# Shaping a nanobody against a Thalassobaculum receiver domain

The target is a response regulator receiver domain-containing protein from Thalassobaculum.

Target sequence: MTKICLVEDDPDLRENLAVVLGRADYDVRTASNGVHAIPMLLDWRPDMVVCDMLMPDGEGFEVLRSVQSTLPDTSFVMMSGAIGEVADVLEAARLLGADAILRKPFTPDELLETLARLRNQARTAVNVSAT

Starting nanobody (numbered sequentially, like the target): EVQLVESGGGLVQAGGSLRLSCAASGSISSAKLAGWYRQAPGKQRVVVASITSGGFTGYSNSVKGRFTISRDNAKNTVYLQMNSLKPEDTAVYYCWLFFSVENGYWGQGTQVTVSS

Computed backbone of the complex, before any changes:
Amino acid sequence: MTKICLVEDDPDLRENLAVVLGRADYDVRTASNGVHAIPMLLDWRPDMVVCDMLMPDGEGFEVLRSVQSTLPDTSFVMMSGAIGEVADVLEAARLLGADAILRKPFTPDELLETLARLRNQARTAVNVSAT
Amino acid sequence: EVQLVESGGGLVQAGGSLRLSCAASGSISSAKLAGWYRQAPGKQRVVVASITSGGFTGYSNSVKGRFTISRDNAKNTVYLQMNSLKPEDTAVYYCWLFFSVENGYWGQGTQVTVSS
């Protein structure tokens, strides 16, 4: 069962997304901020992280930094609800190493398709290196 | 409101180096991201380097290993050190600061021209 850490400060959105992921047979743990997320990531070592970019105090970027430095096999999906200069922010965030970006609002299917693609890419990369 | 002024552009031979500076009129310490974008003739503006408030950096593949972004919060300045310059790096370079979706700021740009 693929392990997902969901980091989202909005309690209603966090609960709704956790239900969507659980129904899709992901093993989901949630955090409401980066302070709680980062120790969980280091201990639990999920396969994927889904994290809101625009949490207070820039915590989404610090979660990404922690994944990049300590969890090289973990895929990172960044969620963003930014309006206006969204494309500029998203492209700058991609340079920091996010593997995918989901622009809010997104449907449950868009989330699940993104996760399935990243999961398959990780399995392909491992199989190519093995023999 | 924050004003951004880029400097350090100019004409340089291929293989040369330039250091761009972006001086802000106010504090940059709370900027969540800073970045350098460039616009080559006839092309869209694209990001080449970004840096977070915590010093986490990212680079486009076209500049990785040659360019270094940094920030000095005490001087309210963002820098781009550009080494091993190529003619393809010829562009107007723009500094960008992001505080929130309502508070993003651009400089006016500085021309960089790399001759062969």
């Amino acid at each position: 069962m693929t392990k997902i850490c969901l980091v989202e400060d909005d309690p209603d959105l966090r609960e709704n997304l956790a239900v969507v992921l659980g129904r899709a047979d992901y093993d989901v743990r949630t955090a409401s901020n980066g302070v709680h997320a980062i120790p969980m990531l280091l201990d639990w070592r999920p396969d994927m992280v889904v994290c809101d970019m625009l949490m207070p105090d820039g915590e989404g970027f610090e979660v990404l930094r922690s994944v990049q430095s300590t969890l090289p096999d973990t895929s990172f999906v960044m969620m963003s609800g930014a309006i206006g200069e969204v494309a500029d922010v998203l492209e700058a965030a991609r340079l920091l190493g996010a593997d995918a970006i989901l622009r809010k609002p997104f449907t449950p299917d868009e989330l699940l398709e993104t996760l399935a693609r990243l999961r398959n890419q990780a399995r392909t990369a491992v199989n190519v290196s093995a023999t | 409101e924050v004003q951004l002024v880029e400097s350090g552009g100019g004409l340089v031979q291929a293989g040369g180096s330039l250091r761009l500076s972006c001086a802000a009129s106010g504090s940059i310490s709370s900027a969540k991201l800073a970045g350098w974008y460039r616009q080559a003739p006839g092309k869209q503006r694209v990001v080449v380097a970004s840096i977070t408030s915590g010093g986490f950096t990212g680079y486009s593949n076209s500049v990785k290993g040659r360019f270094t972004i940094s920030r000095d919060n005490a001087k309210n300045t963002v820098y781009l050190q550009m080494n091993s310059l190529k003619p393809e790096d010829t562009a107007v370079y723009y500094c960008w600061l992001f505080f929130s979706v309502e508070n993003g700021y651009w400089g006016q740009g500085t021309q960089v021209t790399v001759s062969s």

None of these binders has been made or tested; all structures and binding effects are computed.

## 1. Binder positions 54 and 55

With p.Gly54Trp + p.Gly55Trp in place, the target is predicted to be engaged far worse than by the starting design, our first reference. In that design's CDR2 loop, Gly54 makes a backbone hydrogen bond to target Arg65, and Gly55 grazes the same residue. The variant yields no reliable complex. Glycine allows turns that other residues resist, so two bulky indoles may distort or crowd this loop.

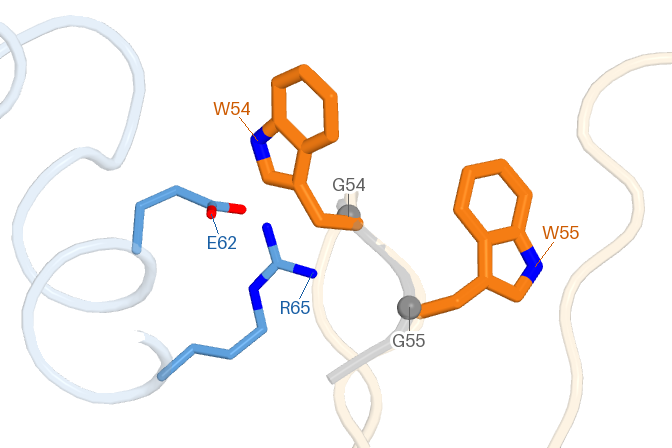
The site of p.Gly54Trp + p.Gly55Trp near target Glu62 and Arg65, with old side chains gray, new ones orange and target residues blue. Here and below, any dashes link polar atoms that lie close in one sampled model; the text goes by what most predictions agree on, which may be fewer bonds.

## 2. Binder positions 33 and 50

For the p.Leu33Arg + p.Ser50Pro variant, the predicted strength of binding shrinks sharply. Binder Leu33 normally rests on target Phe61, while binder Ser50 hydrogen-bonds to the backbone of target Ala92. No dependable model of the new complex emerges. Arginine brings charge to a nonpolar patch and proline can disrupt a strand, so either could be responsible.

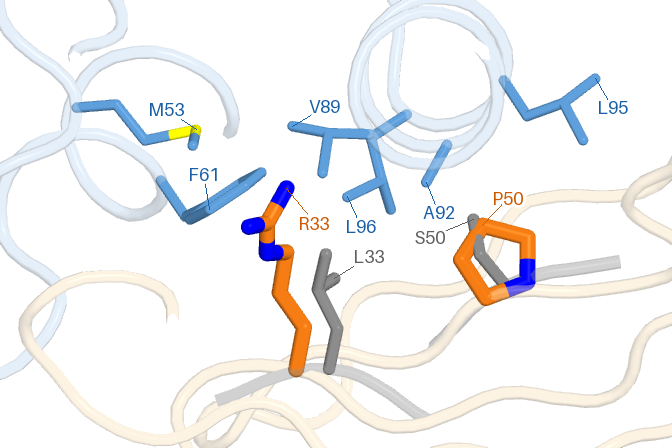
The substitutions p.Leu33Arg + p.Ser50Pro beside target Phe61, Val89 and Ala92.

## 3. Binder positions 50 and 55

Carrying p.Ser50Ala + p.Gly55Leu, the binder is improved in predicted binding relative to the reference. Ala50 gives up the serine's hydrogen bond and only brushes target Ala92 and Leu96, while binder Leu55 stays marginal to target Arg65. Elsewhere, binder Phe98 gains target Val86, and binder Trp96 loses target Ala92. A methyl group may suit these nonpolar surroundings better than a hydroxyl, but the contacts do not clearly explain the gain. Both substitutions enter the new reference.

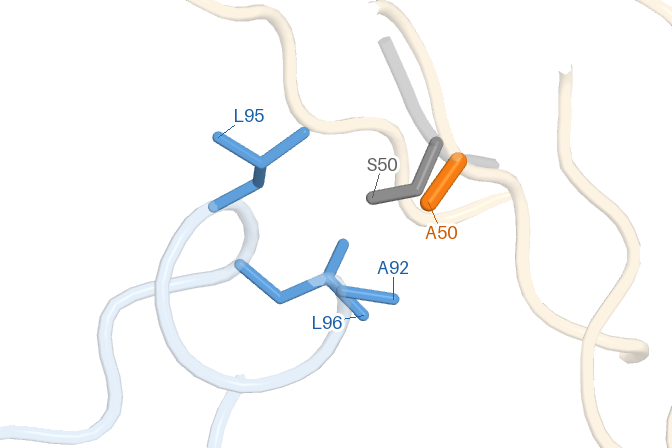
The substitution p.Ser50Ala facing target Ala92, Leu95 and Leu96.

## 4. Binder positions 54, 56, 58 and 101

The p.Gly54Ala + p.Phe56Tyr + p.Gly58Met + p.Val101Tyr variant is set against the reference, and its computed binding is far inferior. In the reference, binder Phe56 lies against target Leu64, Arg65, Gln68 and Leu96, and binder Val101 meets target Leu54 and Ala82. The variant cannot be placed with confidence. Every substitution adds bulk, so crowding is plausible, though its location is unknown.

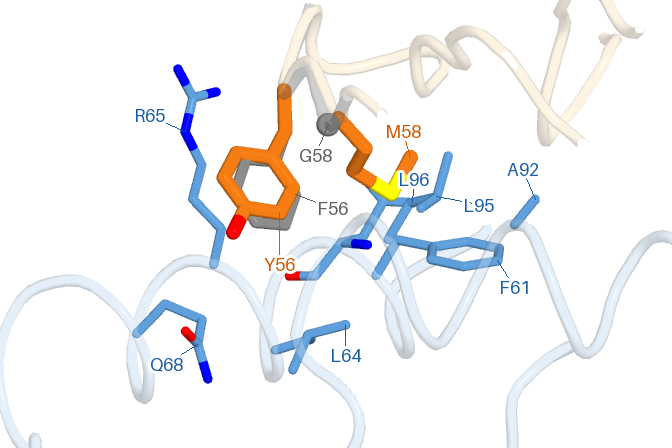
The substitutions p.Phe56Tyr + p.Gly58Met, overlaid on the earlier design's pose, near target Leu64, Arg65, Leu95 and Leu96.

## 5. Binder positions 33 and 58

With p.Leu33Phe + p.Gly58Thr in place, predicted engagement is much poorer than for the reference, and the binding geometry is uncertain. Binder Leu33 fits against target Phe61 and Ala92, and binder Gly58 skims target Leu95 and Leu96. Phenylalanine keeps the hydrophobicity but changes the shape, while threonine adds a branch where there was no side chain. Either may fit badly.

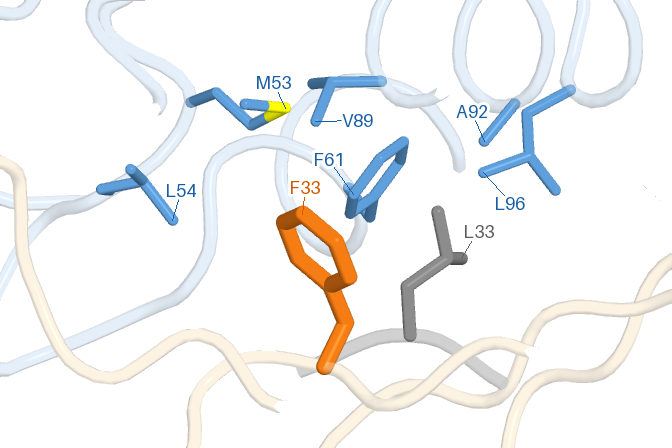
The substitution p.Leu33Phe beside target Phe61, Val89 and Ala92.

## 6. Binder positions 57 and 58

For the p.Thr57Ser + p.Gly58Gln variant, the expected strength of binding falls. Binder residue 57 remains at the fringe of target Leu96, while Gln58 now presses on target Leu95 and Leu96. Binder Val47, Ala50 and Trp96 gain contacts with target Glu91, Leu96 and Ala92, respectively, but binder Phe98 loses target Val86. Added contact need not help: a polar amide is probably a poor partner for leucines.

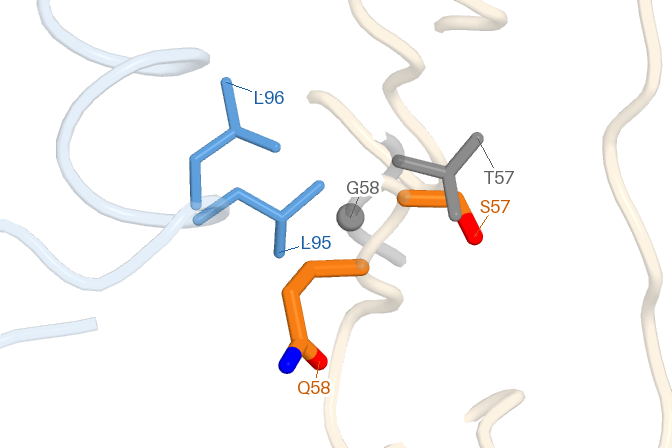
The substitutions p.Thr57Ser + p.Gly58Gln next to target Leu95 and Leu96.

## 7. Binder positions 32, 50, 56 and 57

Carrying p.Lys32Tyr + p.Ala50Ser + p.Phe56Leu + p.Thr57Ala, the binder is impaired in predicted binding. Tyr32 settles on target Leu54, Asp57 and Gly58, Ser50 recovers its hydrogen bond to target Ala92, and binder Ala57 remains peripheral. However, binder Leu56 no longer reaches target Gln68, and binder Phe98 loses target Val86. Notice that the restored hydrogen bond does not rescue the combination, although no single substitution can be blamed.

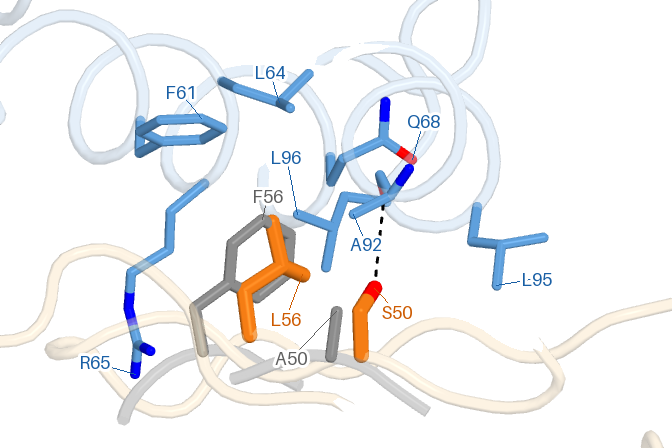
The substitutions p.Ala50Ser + p.Phe56Leu among target Leu64, Gln68, Ala92 and Leu96.

## 8. Binder positions 58 and 98

The p.Gly58Gln + p.Phe98Ile variant proves far inferior to the reference in modelled binding. Phe98, in the binder's CDR3, normally covers target Leu54, Val86 and Val89. Gln58 still permitted a defined complex in variant 6, but none is obtained here. This casts suspicion on isoleucine, whose branch near the backbone may suit the patch poorly.

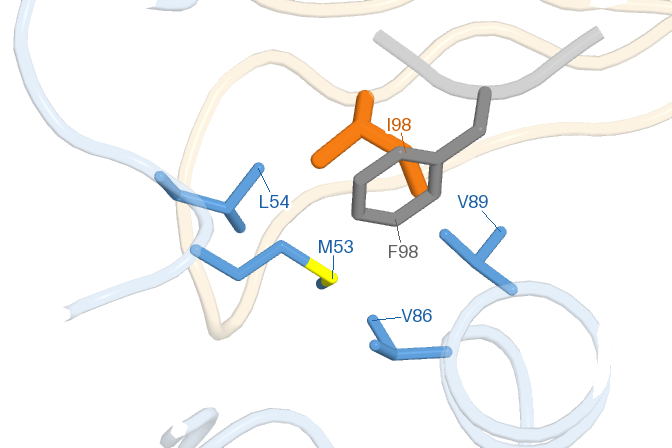
The substitution p.Phe98Ile facing target Leu54, Val86 and Val89.

## 9. Binder positions 52, 58, 59 and 98

With p.Thr52Gln + p.Gly58Ser + p.Tyr59Trp + p.Phe98Leu in place, the target is expected to be engaged far less well, and no trustworthy arrangement is found. Binder Thr52 normally nestles against target Phe61 and Leu96, where a longer polar glutamine may be unwelcome. Binder Tyr59 only grazes target Leu95, and Leu98 keeps its site nonpolar. The individual effects cannot be separated.

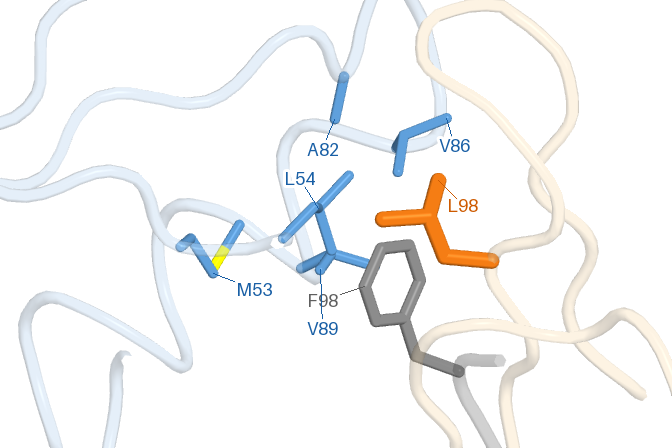
The substitution p.Phe98Leu near target Leu54, Ala82, Val86 and Val89.

## 10. Binder positions 33, 54, 58 and 59

For the p.Leu33Ala + p.Gly54Lys + p.Gly58Asp + p.Tyr59His variant, predicted binding weakens greatly, leaving no credible complex. On the reference geometry, Ala33 would withdraw from target Phe61, Lys54 would bring positive charge near target Arg65, and Asp58 would put a carboxylate beside target Leu95 and Leu96. Any of these could be costly.

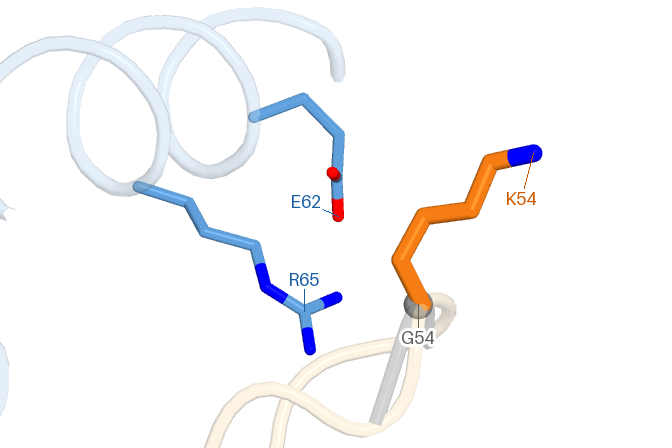
The substitution p.Gly54Lys, overlaid on the earlier design's pose, near target Glu62 and Arg65.

## 11. Binder positions 58 and 98

Carrying p.Gly58Val + p.Phe98Tyr, the binder is severely impaired in computed binding, and its placement is unresolved. Tyrosine adds a hydroxyl to the ring that sat on target Leu54, Val86 and Val89, perhaps without a hydrogen-bonding partner. Valine is chemically compatible with target Leu95 and Leu96, so if binder position 58 contributes, size or backbone shape is the likelier issue.

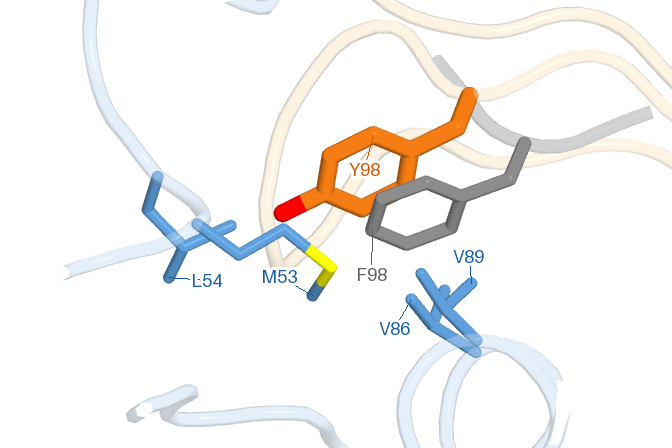
The substitution p.Phe98Tyr beside target Leu54, Val86 and Val89.

## 12. Binder positions 57 and 58

The p.Thr57Glu + p.Gly58Lys variant is compared with the reference, and its predicted binding is far inferior. The original residues lie lightly against the target's Leu95 and Leu96 patch, and the variant has no convincing bound structure. Charged groups are expensive to strip of water, and leucines offer nothing to compensate.

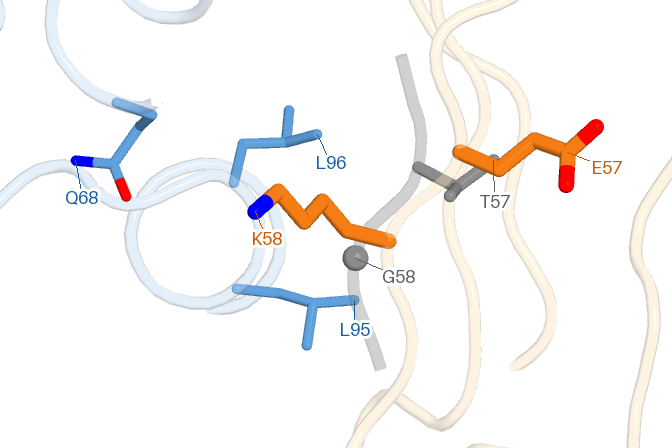
The substitutions p.Thr57Glu + p.Gly58Lys near target Gln68, Leu95 and Leu96.

## 13. Binder positions 56 and 58

With p.Phe56Leu + p.Gly58Asp in place, modelled engagement is far worse than for the reference, with no reliable docking geometry. In variant 7, binder Leu56 still held target Leu64, Arg65 and Leu96. That makes binder Asp58, a charge beside the target's leucines, the stronger suspect.

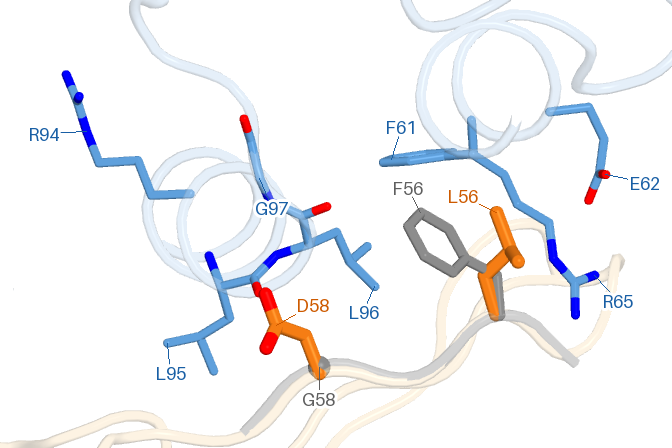
The substitutions p.Phe56Leu + p.Gly58Asp, overlaid on the earlier design's pose, near target Phe61, Arg65, Leu95 and Leu96.

## 14. Binder positions 32, 55, 58 and 100

For the p.Lys32Gln + p.Leu55Gly + p.Gly58His + p.Ser100Thr variant, the predicted strength of binding drops steeply, and no firm complex is modelled. All four original residues touch the target only lightly, with binder Lys32 and Ser100 near target Leu54, so lost contacts explain little. The recurring feature is the replacement of binder Gly58, which may need to stay small.

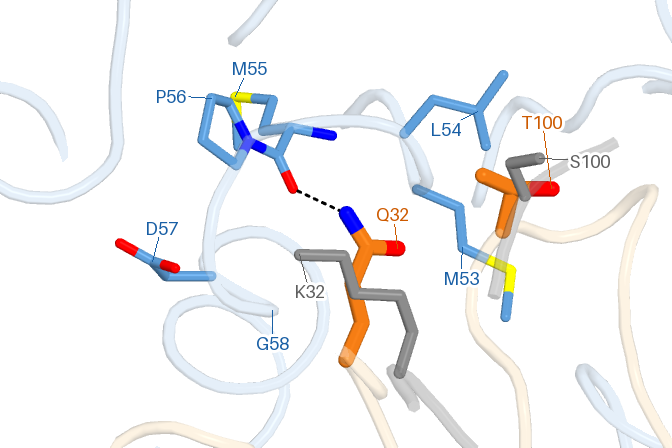
The substitutions p.Lys32Gln + p.Ser100Thr along target Leu54, Pro56, Asp57 and Gly58.

## 15. Binder positions 33, 55, 56 and 101

Carrying p.Leu33Tyr + p.Leu55Thr + p.Phe56Ile + p.Val101Phe, the binder is weaker than the reference in predicted binding. It also shifts on the target. Tyr33 trades target Phe61 for Leu96, Thr55 makes no steady contact, and Ile56 keeps only a glancing touch on target Leu96. Binder Phe101 trades target Ala82 for Pro56.

The shift removes the hydrogen bond from binder Gly54 to target Arg65 and moves binder Phe98 from target Val86 and Val89 to Phe61. The new contacts apparently do not repay the loss of the original anchors.

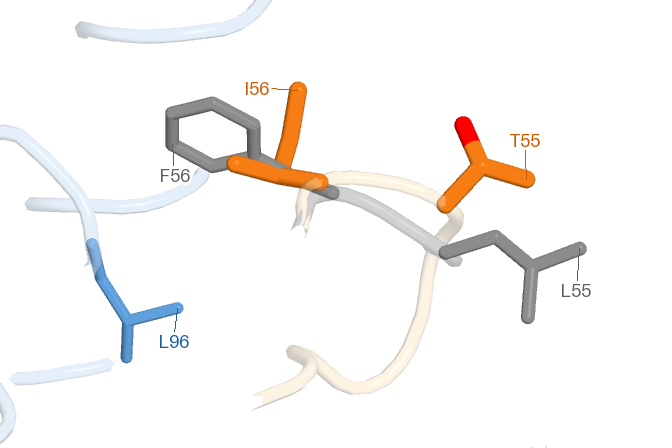
The substitutions p.Leu55Thr + p.Phe56Ile near target Leu96, with the old binder overlaid on the new pose.

## 16. Binder positions 55 and 98

The p.Leu55Tyr + p.Phe98Leu variant is set against the reference, and its predicted binding is superior. Tyr55 merely brushes target Arg65, and Leu98 retains the ring's contacts with target Leu54, Val86 and Val89. Binder Leu33 gains target Val89, and framework Trp106 gains target Glu85. A smaller hydrophobe may let its neighbors settle closer, which suggests that variant 9 suffered from its other changes. Both substitutions pass into the new reference.

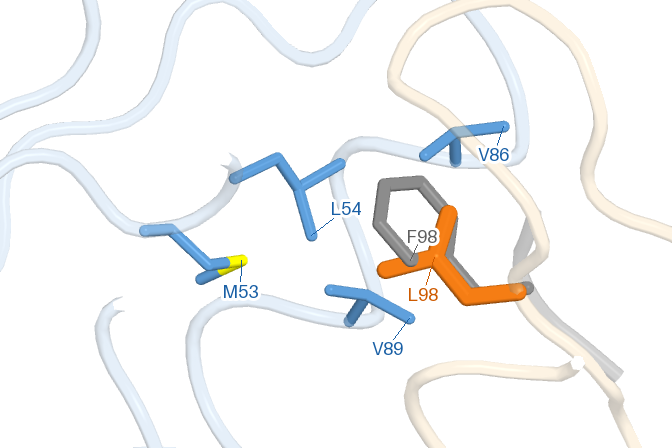
The substitution p.Phe98Leu against target Leu54, Val86 and Val89.

## 17. Binder positions 32 and 56

With p.Lys32Gln + p.Phe56Leu in place, the target is predicted to be engaged about as well as by the reference, which is retained. Gln32 exchanges target Leu54 and Glu59 for target Gly58. Leu56 keeps target Leu64 and Leu96 but releases Arg65 and Gln68. Binder Ala50 gains target Leu96, while binder Trp106 loses target Asp88. The nonpolar contacts at binder position 56 may therefore be the ones that matter most.

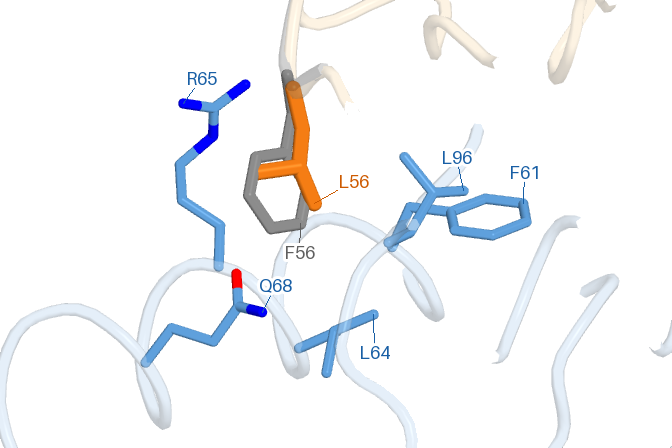
The substitution p.Phe56Leu among target Leu64, Arg65, Gln68 and Leu96.

## 18. Binder positions 32, 53, 55 and 104

For the p.Lys32Phe + p.Ser53Arg + p.Tyr55Leu + p.Gly104Val variant, the predicted strength of binding grows. Phe32 lies on target Leu54 and Glu59, as lysine did, and Arg53 turns a hydrogen bond with target Glu59 into a salt bridge. Binder Val104 reaches target Ile83, while Leu55 remains marginal to target Arg65.

Binder Val47 gains contacts with target Asp88 and Glu91, and binder Ala50 with target Ala92. In exchange, binder Leu33 loses target Val89, binder Leu98 loses target Val86, and binder Tyr37 loses its hydrogen bond to target Asp88. Charge pairing and added nonpolar contact plausibly explain the gain, though neither is isolated. All four substitutions are kept.

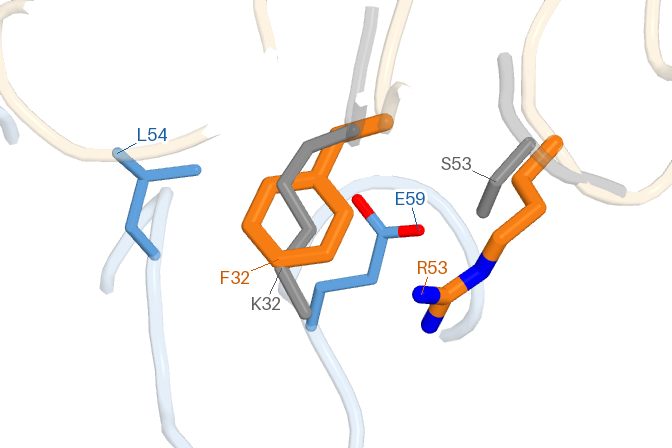
The substitutions p.Lys32Phe + p.Ser53Arg beside target Leu54 and Glu59.

## What the predictions favor

Variant 18 is the best design overall, with a confidently modelled interface and far better predicted binding than the start. Its net changes are p.Lys32Phe + p.Ser50Ala + p.Ser53Arg + p.Gly55Leu + p.Phe98Leu + p.Gly104Val.

Final sequence: EVQLVESGGGLVQAGGSLRLSCAASGSISSAFLAGWYRQAPGKQRVVVAAITRGLFTGYSNSVKGRFTISRDNAKNTVYLQMNSLKPEDTAVYYCWLLFSVENVYWGQGTQVTVSS

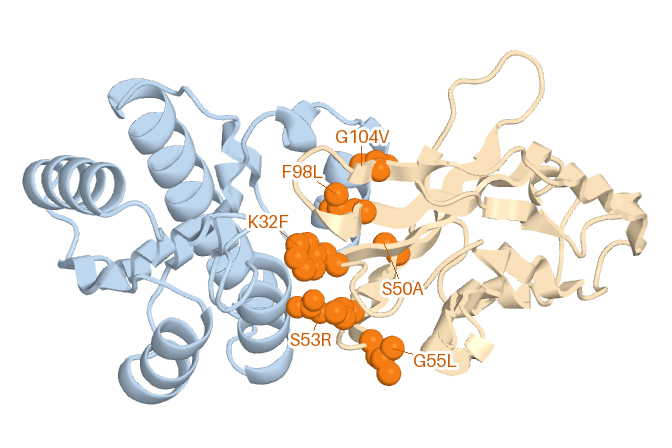
The whole final complex, with the target pale blue, the binder pale orange and side chains that differ from the start as orange spheres.

The predictions favor closely fitted, mostly nonpolar side chains over the target's helices. Binder Leu33, Ala50 and Thr52 cover target Phe61, Ala92 and Leu96, while binder Phe56, or possibly leucine, meets target Leu64 and Leu96. Binder Trp96, Leu98 and Val104 cover target Val89 and Ile83, with framework Val47 on target Leu95 and Trp106 on target Val86. Binder Phe32 rests on target Leu54.

Polar groups are favored where they have partners: binder Arg53 with target Glu59, framework Arg45 and Trp106 with target Asp88, and the backbone of binder Gly54 with target Arg65.

Every variant replacing binder Leu33, Gly54 or Gly58 fares worse, although always with accompanying changes. The predictions thus favor keeping those residues, and avoiding extra bulk or unpaired charge against target Phe61, Leu95 and Leu96.